# Side-chain substitutions in a nanobody against a Rhodospirillales cAMP-binding protein

The target was a Rhodospirillales cAMP-binding protein, grouped with the catabolite gene activator and the regulatory subunit of cAMP-dependent protein kinases: MSKDAGAPGAKDVLLQLQFTPLFAGLAEADVRSLTEGARMVSYGHEQQIYLAGDKVVDFYVVMDGHVELSIDSGGKRSVVEVARRGTVLGDAAMFGDGRFLMNARVLTAATLLAVPADSFLTKLAGRKDIVLHMLSTMSFRLRMLVRQIAELKLKTTAQRLGSFLLSLADADEGRAAVRFPYDKKLVADELGMKPESLSRALAKLAKLGVSSKADNLVVINDLDGLREFCVEDDLG

The starting binder was a 116-residue nanobody: EVQLVESGGGLVQPGRSLTLSCAASGFAVSDMLTGWYRQAPGKQRELVAAIWGGNTAYADSVKGRFTISRDNAKNSIYLQMNSLRPEDTALYYCAAGHMVLQRFYWGQGTQVTVSS

Computed backbone of the complex, before any changes:
């Protein structure tokens, strides 16, 4: 690591890197080699780090502070994420077309580790064992992201099911019992979901006091709670 | 709140075995990159073993002697340490990283001392 003031290579920096998705499970010596030439960079309040489309000369790891990631669409900037300590920025772009996908701006004062992309990629090219390891951690991250998306869709399907149940209820508050008008496979089709998704949606609503009983009977123990759930905005 | 609580450390003779446990709360261990680190007296903290998905990684110094495992039902991770040597003496930390949120957590550590 560099000897400059704020230079990477301190044991605490290497330890933080080993718990990022990019460096997870790599030996300390390999992390040191891959990050040779990296440097710590301080940014002030609301300072721009890079813009979407900029060439990836360095990729970054947030060591302290918060970084706002955004995209420009239709003349408007939309915040996608607020990255914090331990987040790797620009690694996907570096492995892709070499251009940042989003704008990055510091929200508060932040310290980032800037890692030279060309040096990193050159060293990586000589180490198939590390490449395979990184593929395994990235694959794990991808599976977790898919699970998270599936959970968001289930909450959306749960909201659709909840709204359908509310439309069947005669009461405005408290407790109600309703009955599916036909079999659950047809209900799932009408709500735009597969039967297994309906089953998962019922399980989700059970945590809100919705009990599925025999003969297509559904008891809603808290109409207000279900109504509030159904009008919640998703992340967005 | 995420918490990691280690147990199972102690004094043990060379060549013997020990199993460390880490009970997790506030997250599912199946959704995390989890592992064990150790810090020997006068030395820097180093990775011992990690597990994520169906994958494991081990430090060269422990390969063939240590095994990391996970029990999703008990929300716990384990380190089976066989053929212990005096150089394995260290404070052992359980650690977890959330790969999507990119947040990392540490336990308080459990002491392992290998001595005649």
């Amino acid at each position: 690591m560099s000897k400059d003031a704020g230079a990477p290579g301190a044991k605490d920096v290497l330890l933080q890197l080993q718990f990022t998705p990019l460096f997870a499970g790599l030996a300390e010596a390999d992390v040191r080699s891959l990050t040779e030439g990296a440097r710590m960079v301080s940014y002030g309040h609301e300072q721009q780090i890079y813009l979407a489309g900029d060439k990836v000369v360095d990729f970054y790891v947030v060591m302290d502070g918060h970084v706002e990631l955004s995209i420009d669409s239709g003349g408007k900037r939309s915040v996608v994420e607020v990255a914090r300590r331990g987040t790797v920025l620009g690694d996907a772009a570096m492995f892709g077309d070499g251009r940042f996908l989003m704008n990055a701006r510091v929200l508060t004062a932040a310290t980032l580790l800037a890692v030279p992309a060309d040096s990193f990629l050159t060293k990586l090219a000589g180490r198939k064992d590390i490449v395979l390891h990184m593929l395994s951690t990235m694959s794990f991250r991808l599976r977790m992201l898919v699970r998270q998306i599936a959970e968001l869709k289930l909450k959306t399907t749960a909201q659709r099911l909840g709204s359908f149940l509310l439309s069947l209820a005669d009461a405005d508050e408290g407790r109600a019992a309703v009955r599916f008008p036909y079999d659950k496979k047809l209900v799932a089709d009408e709500l735009g979901m597969k039967p297994e998704s309906l089953s998962r949606a019922l399980a989700k609503l059970a945590k809100l006091g919705v009990s599925s009983k025999a003969d297509n009977l559904v008891v809603i123990n808290d109409l207000d709670g279900l109504r509030e759930f159904c009008v919640e905005d998703d992340l967005g | 709140e995420v918490q990691l609580v280690e147990s199972g450390g102690g004094l043990v003779q060379p060549g013997r075995s020990l199993t460390l446990s880490c009970a997790a709360s506030g997250f599912a261990v199946s959704d995390m990159l989890t592992g064990w680190y150790r810090q020997a007296p006068g030395k820097q903290r180093e990775l011992v073993a990690a597990i994520w998905g169906g994958n494991t990684a081990y430090a060269d110094s422990v390969k063939g002697r240590f095994t990391i495992s996970r029990d999703n039902a008990k929300n716990s991770i384990y380190l089976q340490m066989n053929s212990l040597r005096p150089e394995d003496t260290a404070l052992y930390y359980c650690a977890a990283g959330h790969m999507v949120l990119q947040r990392f957590y540490w336990g308080q550590g459990t002491q392992v001392t290998v001595s005649s």

Residues are numbered sequentially along each chain, not by an antibody scheme. The target site comprised a helix bearing Leu15, Gln18 and Phe19, the stretch from Thr20 to Gly25, a loop and strand from Arg84 to Val88, and a helical surface bearing Phe140, Arg141 and Met144. All structures and binding effects described here were computed, not measured in a laboratory. Each variant was built on, and compared with, the best design so far, called the incumbent.

1. In the T34M/F104I variant, predicted recognition of the target was improved over the starting design. In the binder's CDR3, Phe104 had rested against target Phe19 and Thr20, whereas the smaller Ile104 kept only Phe19 as the pose shifted. Position 34 in CDR1 made no steady contact as either residue. The contacts did not clearly explain the gain, and both substitutions were carried forward.

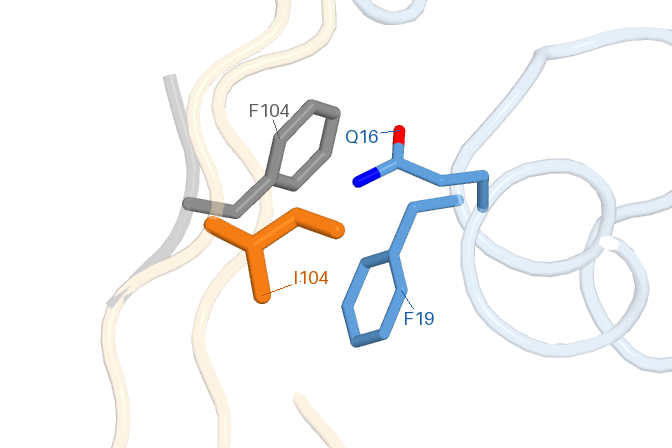
F104I near target Gln16 and Phe19, with the old binder laid onto the new pose, the old side chain gray, the new one orange and target residues blue. Each close-up shows one of several predicted models, with close polar atoms joined by dashes; the text counts only contacts that most of the models share.

2. The M32W/L33I mutant was expected to bind far less avidly than the incumbent. In CDR1, Met32 had grazed target Phe140 and Leu33 had lain against target Ala24. The variant could not be placed reliably on the target, so there were no new contacts to interpret, and it was dropped.

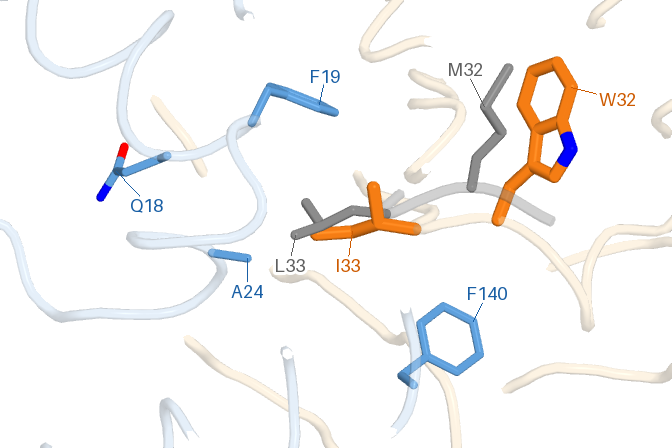
L33I and M32W with target Gln18, Phe19, Ala24 and Phe140.

3. Against the incumbent, A57S/G97N was predicted to make a far better binder. Ala57 in CDR2 had only brushed target Gly25 and His133, and Gly97 in CDR3 had brushed target Phe19. In a different pose, Ser57 contacted and hydrogen-bonded to target Gln18, while Asn97 lay against target Phe19 and hydrogen-bonded to the backbone of both Phe19 and Gly86. These short polar side chains plausibly anchored the new orientation, although neither was tested alone. This variant became the incumbent.

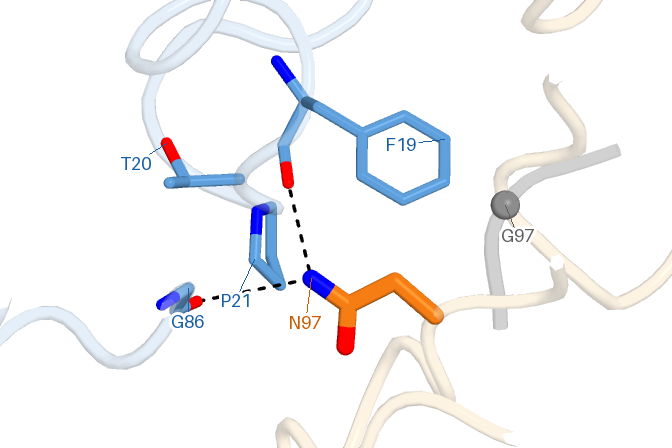
G97N with target Phe19, Thr20, Pro21 and Gly86.

4. In the N55Y/A96P variant, predicted recognition was far poorer than in the incumbent. Asn55 in CDR2 had sat against target Gly25, and Ala96 in CDR3 had skimmed target Phe19. No dependable pose emerged. Proline may have distorted the base of CDR3, or tyrosine may have been too bulky, and neither was kept.

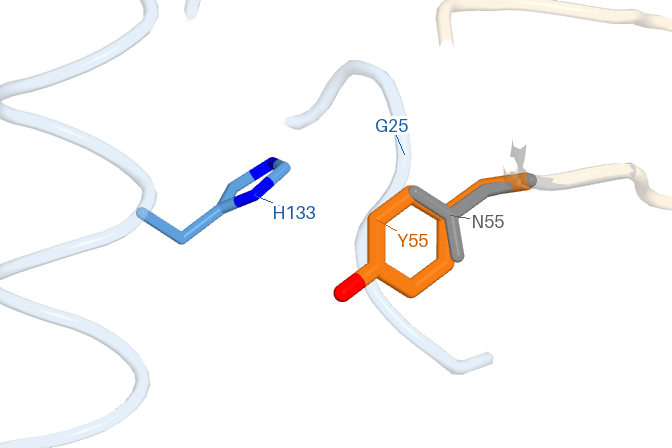
N55Y near target Gly25 and His133, with the variant laid onto the earlier design's pose.

5. The M34N/Q102V mutant was expected to bind less avidly than the incumbent. Gln102 in CDR3 had touched target Pro21 and Thr87, hydrogen-bonding through its backbone to Thr87 and through its side chain to the backbone of target Val88. Val102 touched target Pro21 and Gly86 but made neither bond, a likely cost. Binder position 34 also lost its faint contact with target Phe19, and the pose shifted, taking binder Leu33 off target Phe19 and Thr20. Despite a new hydrogen bond from binder Trp52 to target Ser136, the incumbent stood.

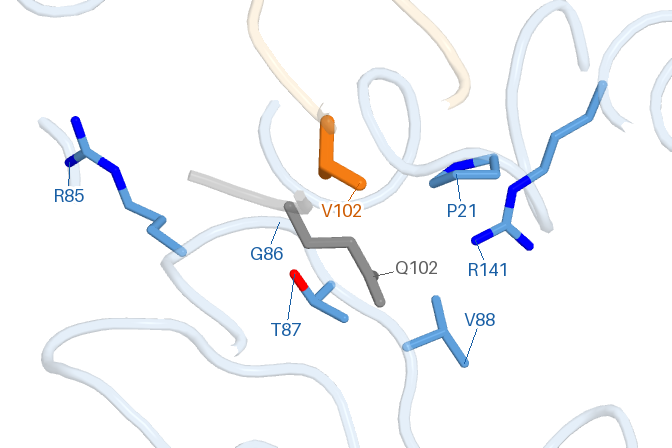
Q102V with target Pro21, Gly86, Thr87 and Val88.

6. Against the incumbent, N55H/M99W was predicted to leave a much poorer binder. Met99 in CDR3 had contacted target Pro21 and made a backbone hydrogen bond to target Arg141. Trp99 kept both and spread over target Thr137, Phe140 and Arg141. However, binder His55 left target Gly25, binder Asp31 left target Phe140, and binder Ser57 lost its bond to target Gln18. The large ring may have gained its contacts at the expense of others. The variant was discarded.

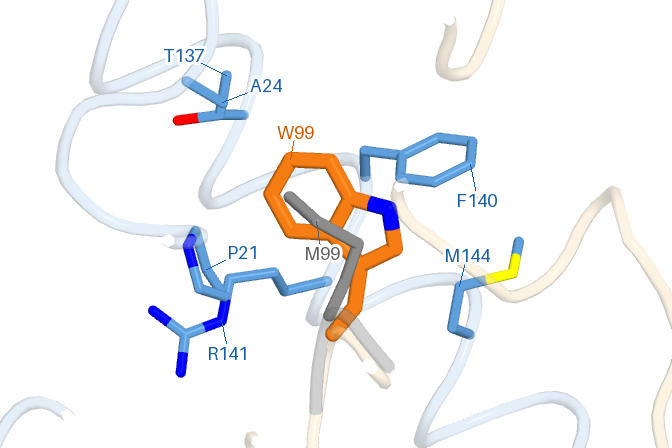
M99W with target Pro21, Thr137, Phe140 and Arg141.

7. In the N97M/Q102Y variant, modelled recognition was far poorer than in the incumbent. Binder Met97 still met target Phe19 but, lacking an amide, lost the hydrogen bonds to the target backbone. Binder Tyr102 exchanged the bonds to target Thr87 and Val88 for one to Arg141. This suggested that the two CDR3 amides suited the exposed target backbone, though their contributions could not be separated. Both amides were retained.

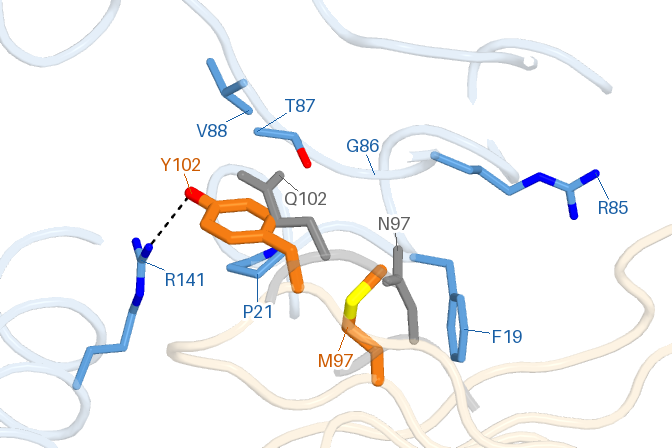
Q102Y and N97M with target Phe19, Gly86, Thr87, Val88 and Arg141.

8. The Y58L/L101K mutant was expected to bind about as the incumbent did. Position 58 in CDR2 grazed target Leu15 before and after. Position 101 in CDR3 grazed target Glu81, and as lysine also Gln148. Such marginal contacts probably explained the tolerance, and the incumbent stayed.

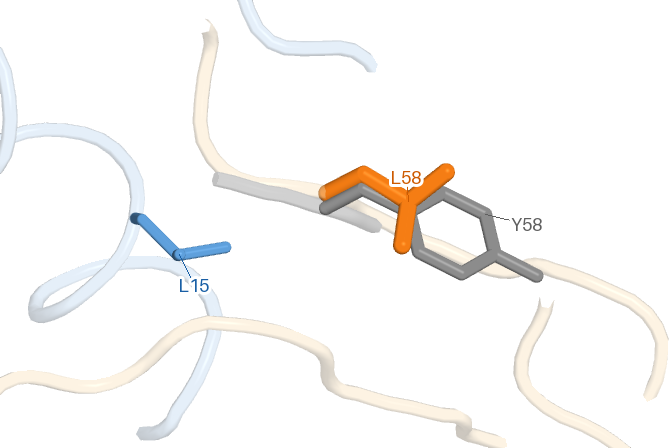
Y58L with target Leu15.

9. Against the incumbent, A59I/M99D was predicted to give a far poorer binder. Ala59 in CDR2 had scarcely reached target Leu15, whereas binder Met99 had lain against target Pro21. The variant had no trustworthy pose and was dropped. A charged aspartate beside that nonpolar ring was a plausible cause, but A59I could not be excluded.

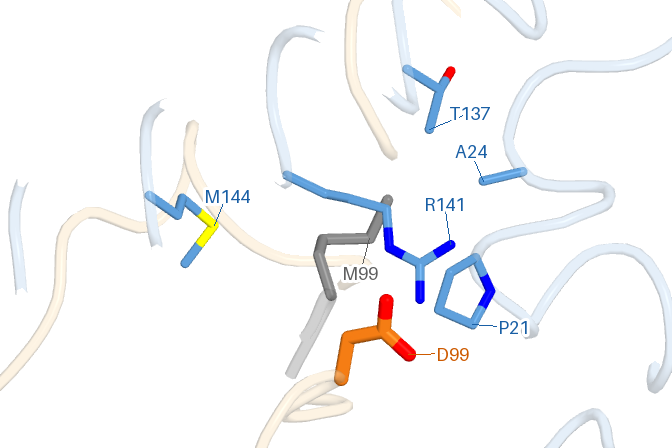
M99D near target Pro21, Ala24 and Arg141, with the variant laid onto the earlier design's pose.

10. In the M32Y/L33I variant, predicted recognition was much poorer than in the incumbent. Binder Leu33 had nestled among target Phe19, Thr20 and Ala24. In a different pose, Ile33 met target Thr137 and Phe140 instead, while binder position 32 went from no steady contact to brushing Phe140. Isoleucine branches nearer the backbone than leucine and may have fitted the original niche badly. The incumbent remained.

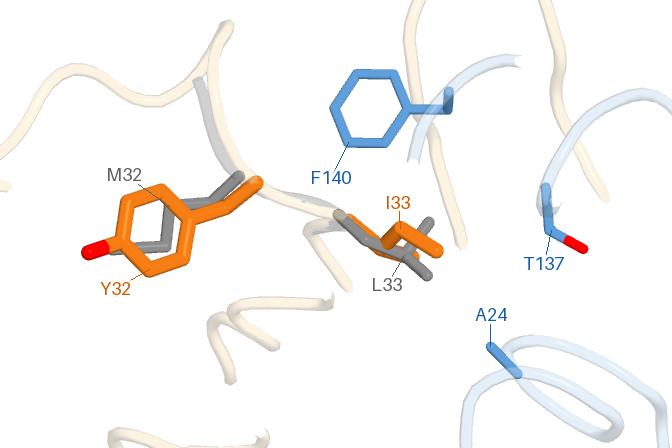
L33I and M32Y near target Ala24, Thr137 and Phe140, with the old binder laid onto the new pose.

11. The L101F/R103K mutant was expected to bind much as the incumbent did. In CDR3, Phe101 replaced a glancing contact with target Glu81 by a firmer one with Gln148. Binder Arg103 had been near the like charge of target Arg84, whereas Lys103 made no steady contact. Any relief may have been offset by binder Glu46 approaching the similarly negative target Asp12. Neither substitution was adopted.

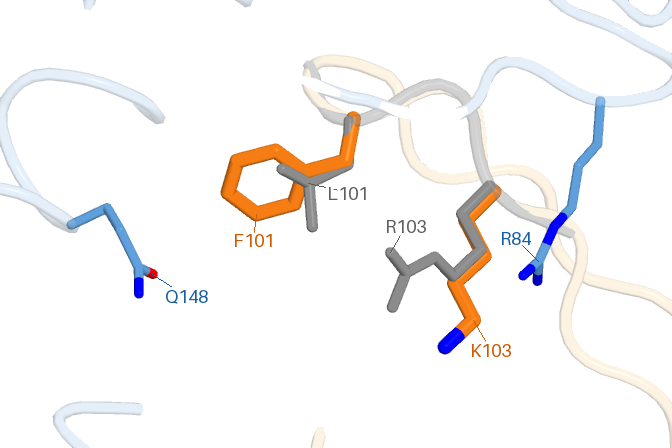
L101F and R103K with target Arg84 and Gln148.

12. Against the incumbent, L33I/G35A was predicted to leave a far poorer binder. In CDR1, Ile33 kept target Ala24 but traded Phe19 and Thr20 for Pro21. Binder Ala35 pressed on target Phe19, which glycine had only skimmed. The pose shifted, and framework Leu47 lost target Leu15 and Phe19, although framework Tyr37 and Arg45 reached Leu15. The added methyl or the altered branching may have disturbed the fit around Phe19, and the pair was rejected.

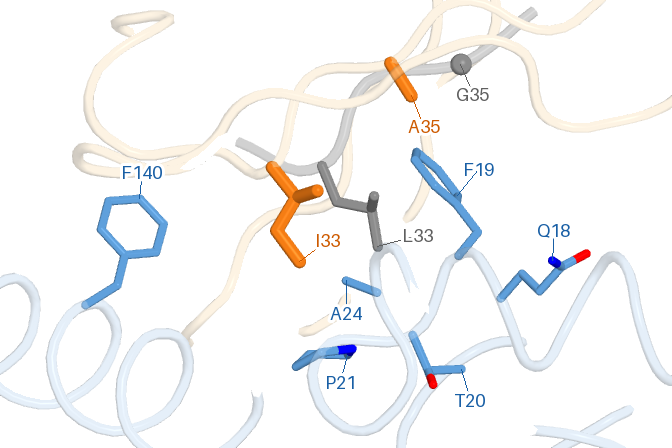
L33I and G35A with target Phe19, Thr20, Pro21 and Ala24.

13. In the W52F/M99F variant, computed recognition was far poorer than in the incumbent. Trp52 in CDR2 had spanned target Ala24, Gly25 and Phe140, but Phe52 reached only Ala24. Binder Phe99 kept methionine's interactions and also lay against target Ala24, Thr137, Phe140 and Arg141. As in variant 6, extra aromatic contact at 99 came with a worse result, and losing tryptophan's reach may have contributed. The incumbent was kept.

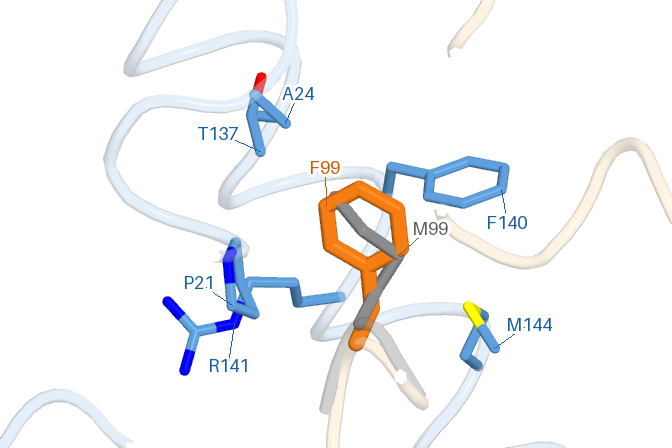
M99F near target Pro21, Thr137, Phe140 and Arg141, with the old binder laid onto the new pose.

14. The A95V/I104L mutant was expected to bind about as avidly as the incumbent. In CDR3, position 95 still touched target Phe19, and position 104 still touched target Phe19 and Arg85. These aliphatic exchanges apparently preserved the fit, but were not carried forward.

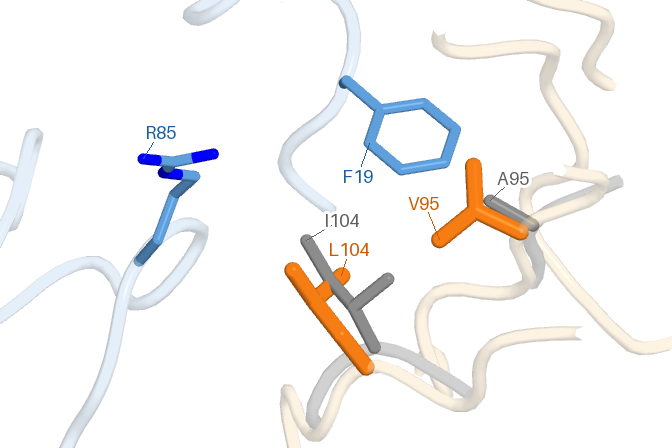
I104L and A95V with target Phe19 and Arg85.

15. Against the incumbent, N55D/S57P was predicted to leave binding essentially unchanged. In CDR2, Asp55 stayed against target Gly25. Binder Pro57 lost the hydrogen bond to target Gln18 but still touched that residue and added Leu15. The bond therefore seemed dispensable, or replaceable by nonpolar contact. The incumbent stood.

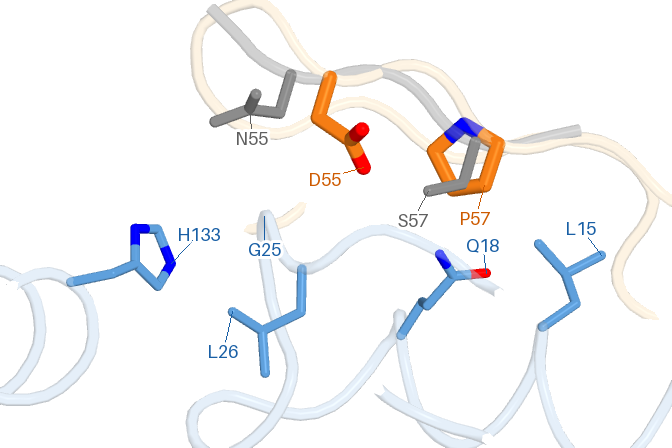
S57P and N55D with target Leu15, Gln18 and Gly25.

The best design overall was variant 3, carrying T34M, A57S, G97N and F104I. It had a confidently modelled interface and was predicted to bind far better than the start. Its sequence was: EVQLVESGGGLVQPGRSLTLSCAASGFAVSDMLMGWYRQAPGKQRELVAAIWGGNTSYADSVKGRFTISRDNAKNSIYLQMNSLRPEDTALYYCAANHMVLQRIYWGQGTQVTVSS

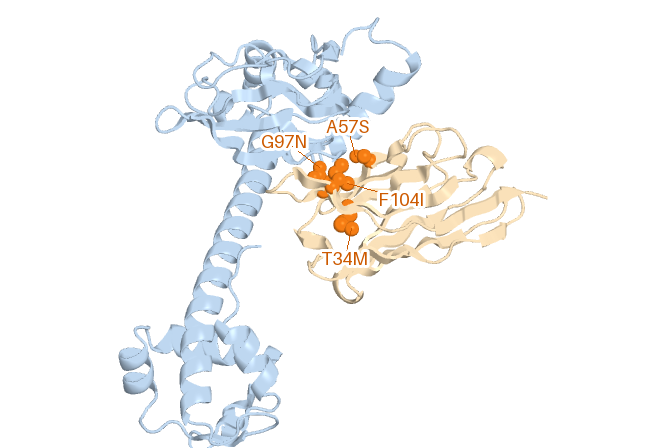
The final complex, with the target pale blue, the binder pale orange and side chains that differ from the start as orange spheres.

The predictions favored a binder that surrounded target Phe19 with Leu33, Tyr37, Leu47, Ala50 and aliphatic residues at 95 (alanine or valine) and 104 (isoleucine or leucine). They also favored amides at binder positions 97 and 102 to bond with the target backbone, tryptophan at 52 to reach from target Ala24 to Phe140, and flexible methionine at 99 against target Pro21. Binder positions 57, 58, 101 and 103 tolerated change, and 55 accepted aspartate. Because substitutions came in pairs, individual blame remained an inference, but the predictions favored avoiding isoleucine at 33, aromatic residues at 32 and 55, aromatic or acidic residues at 99, and loss of the amides at 97 and 102.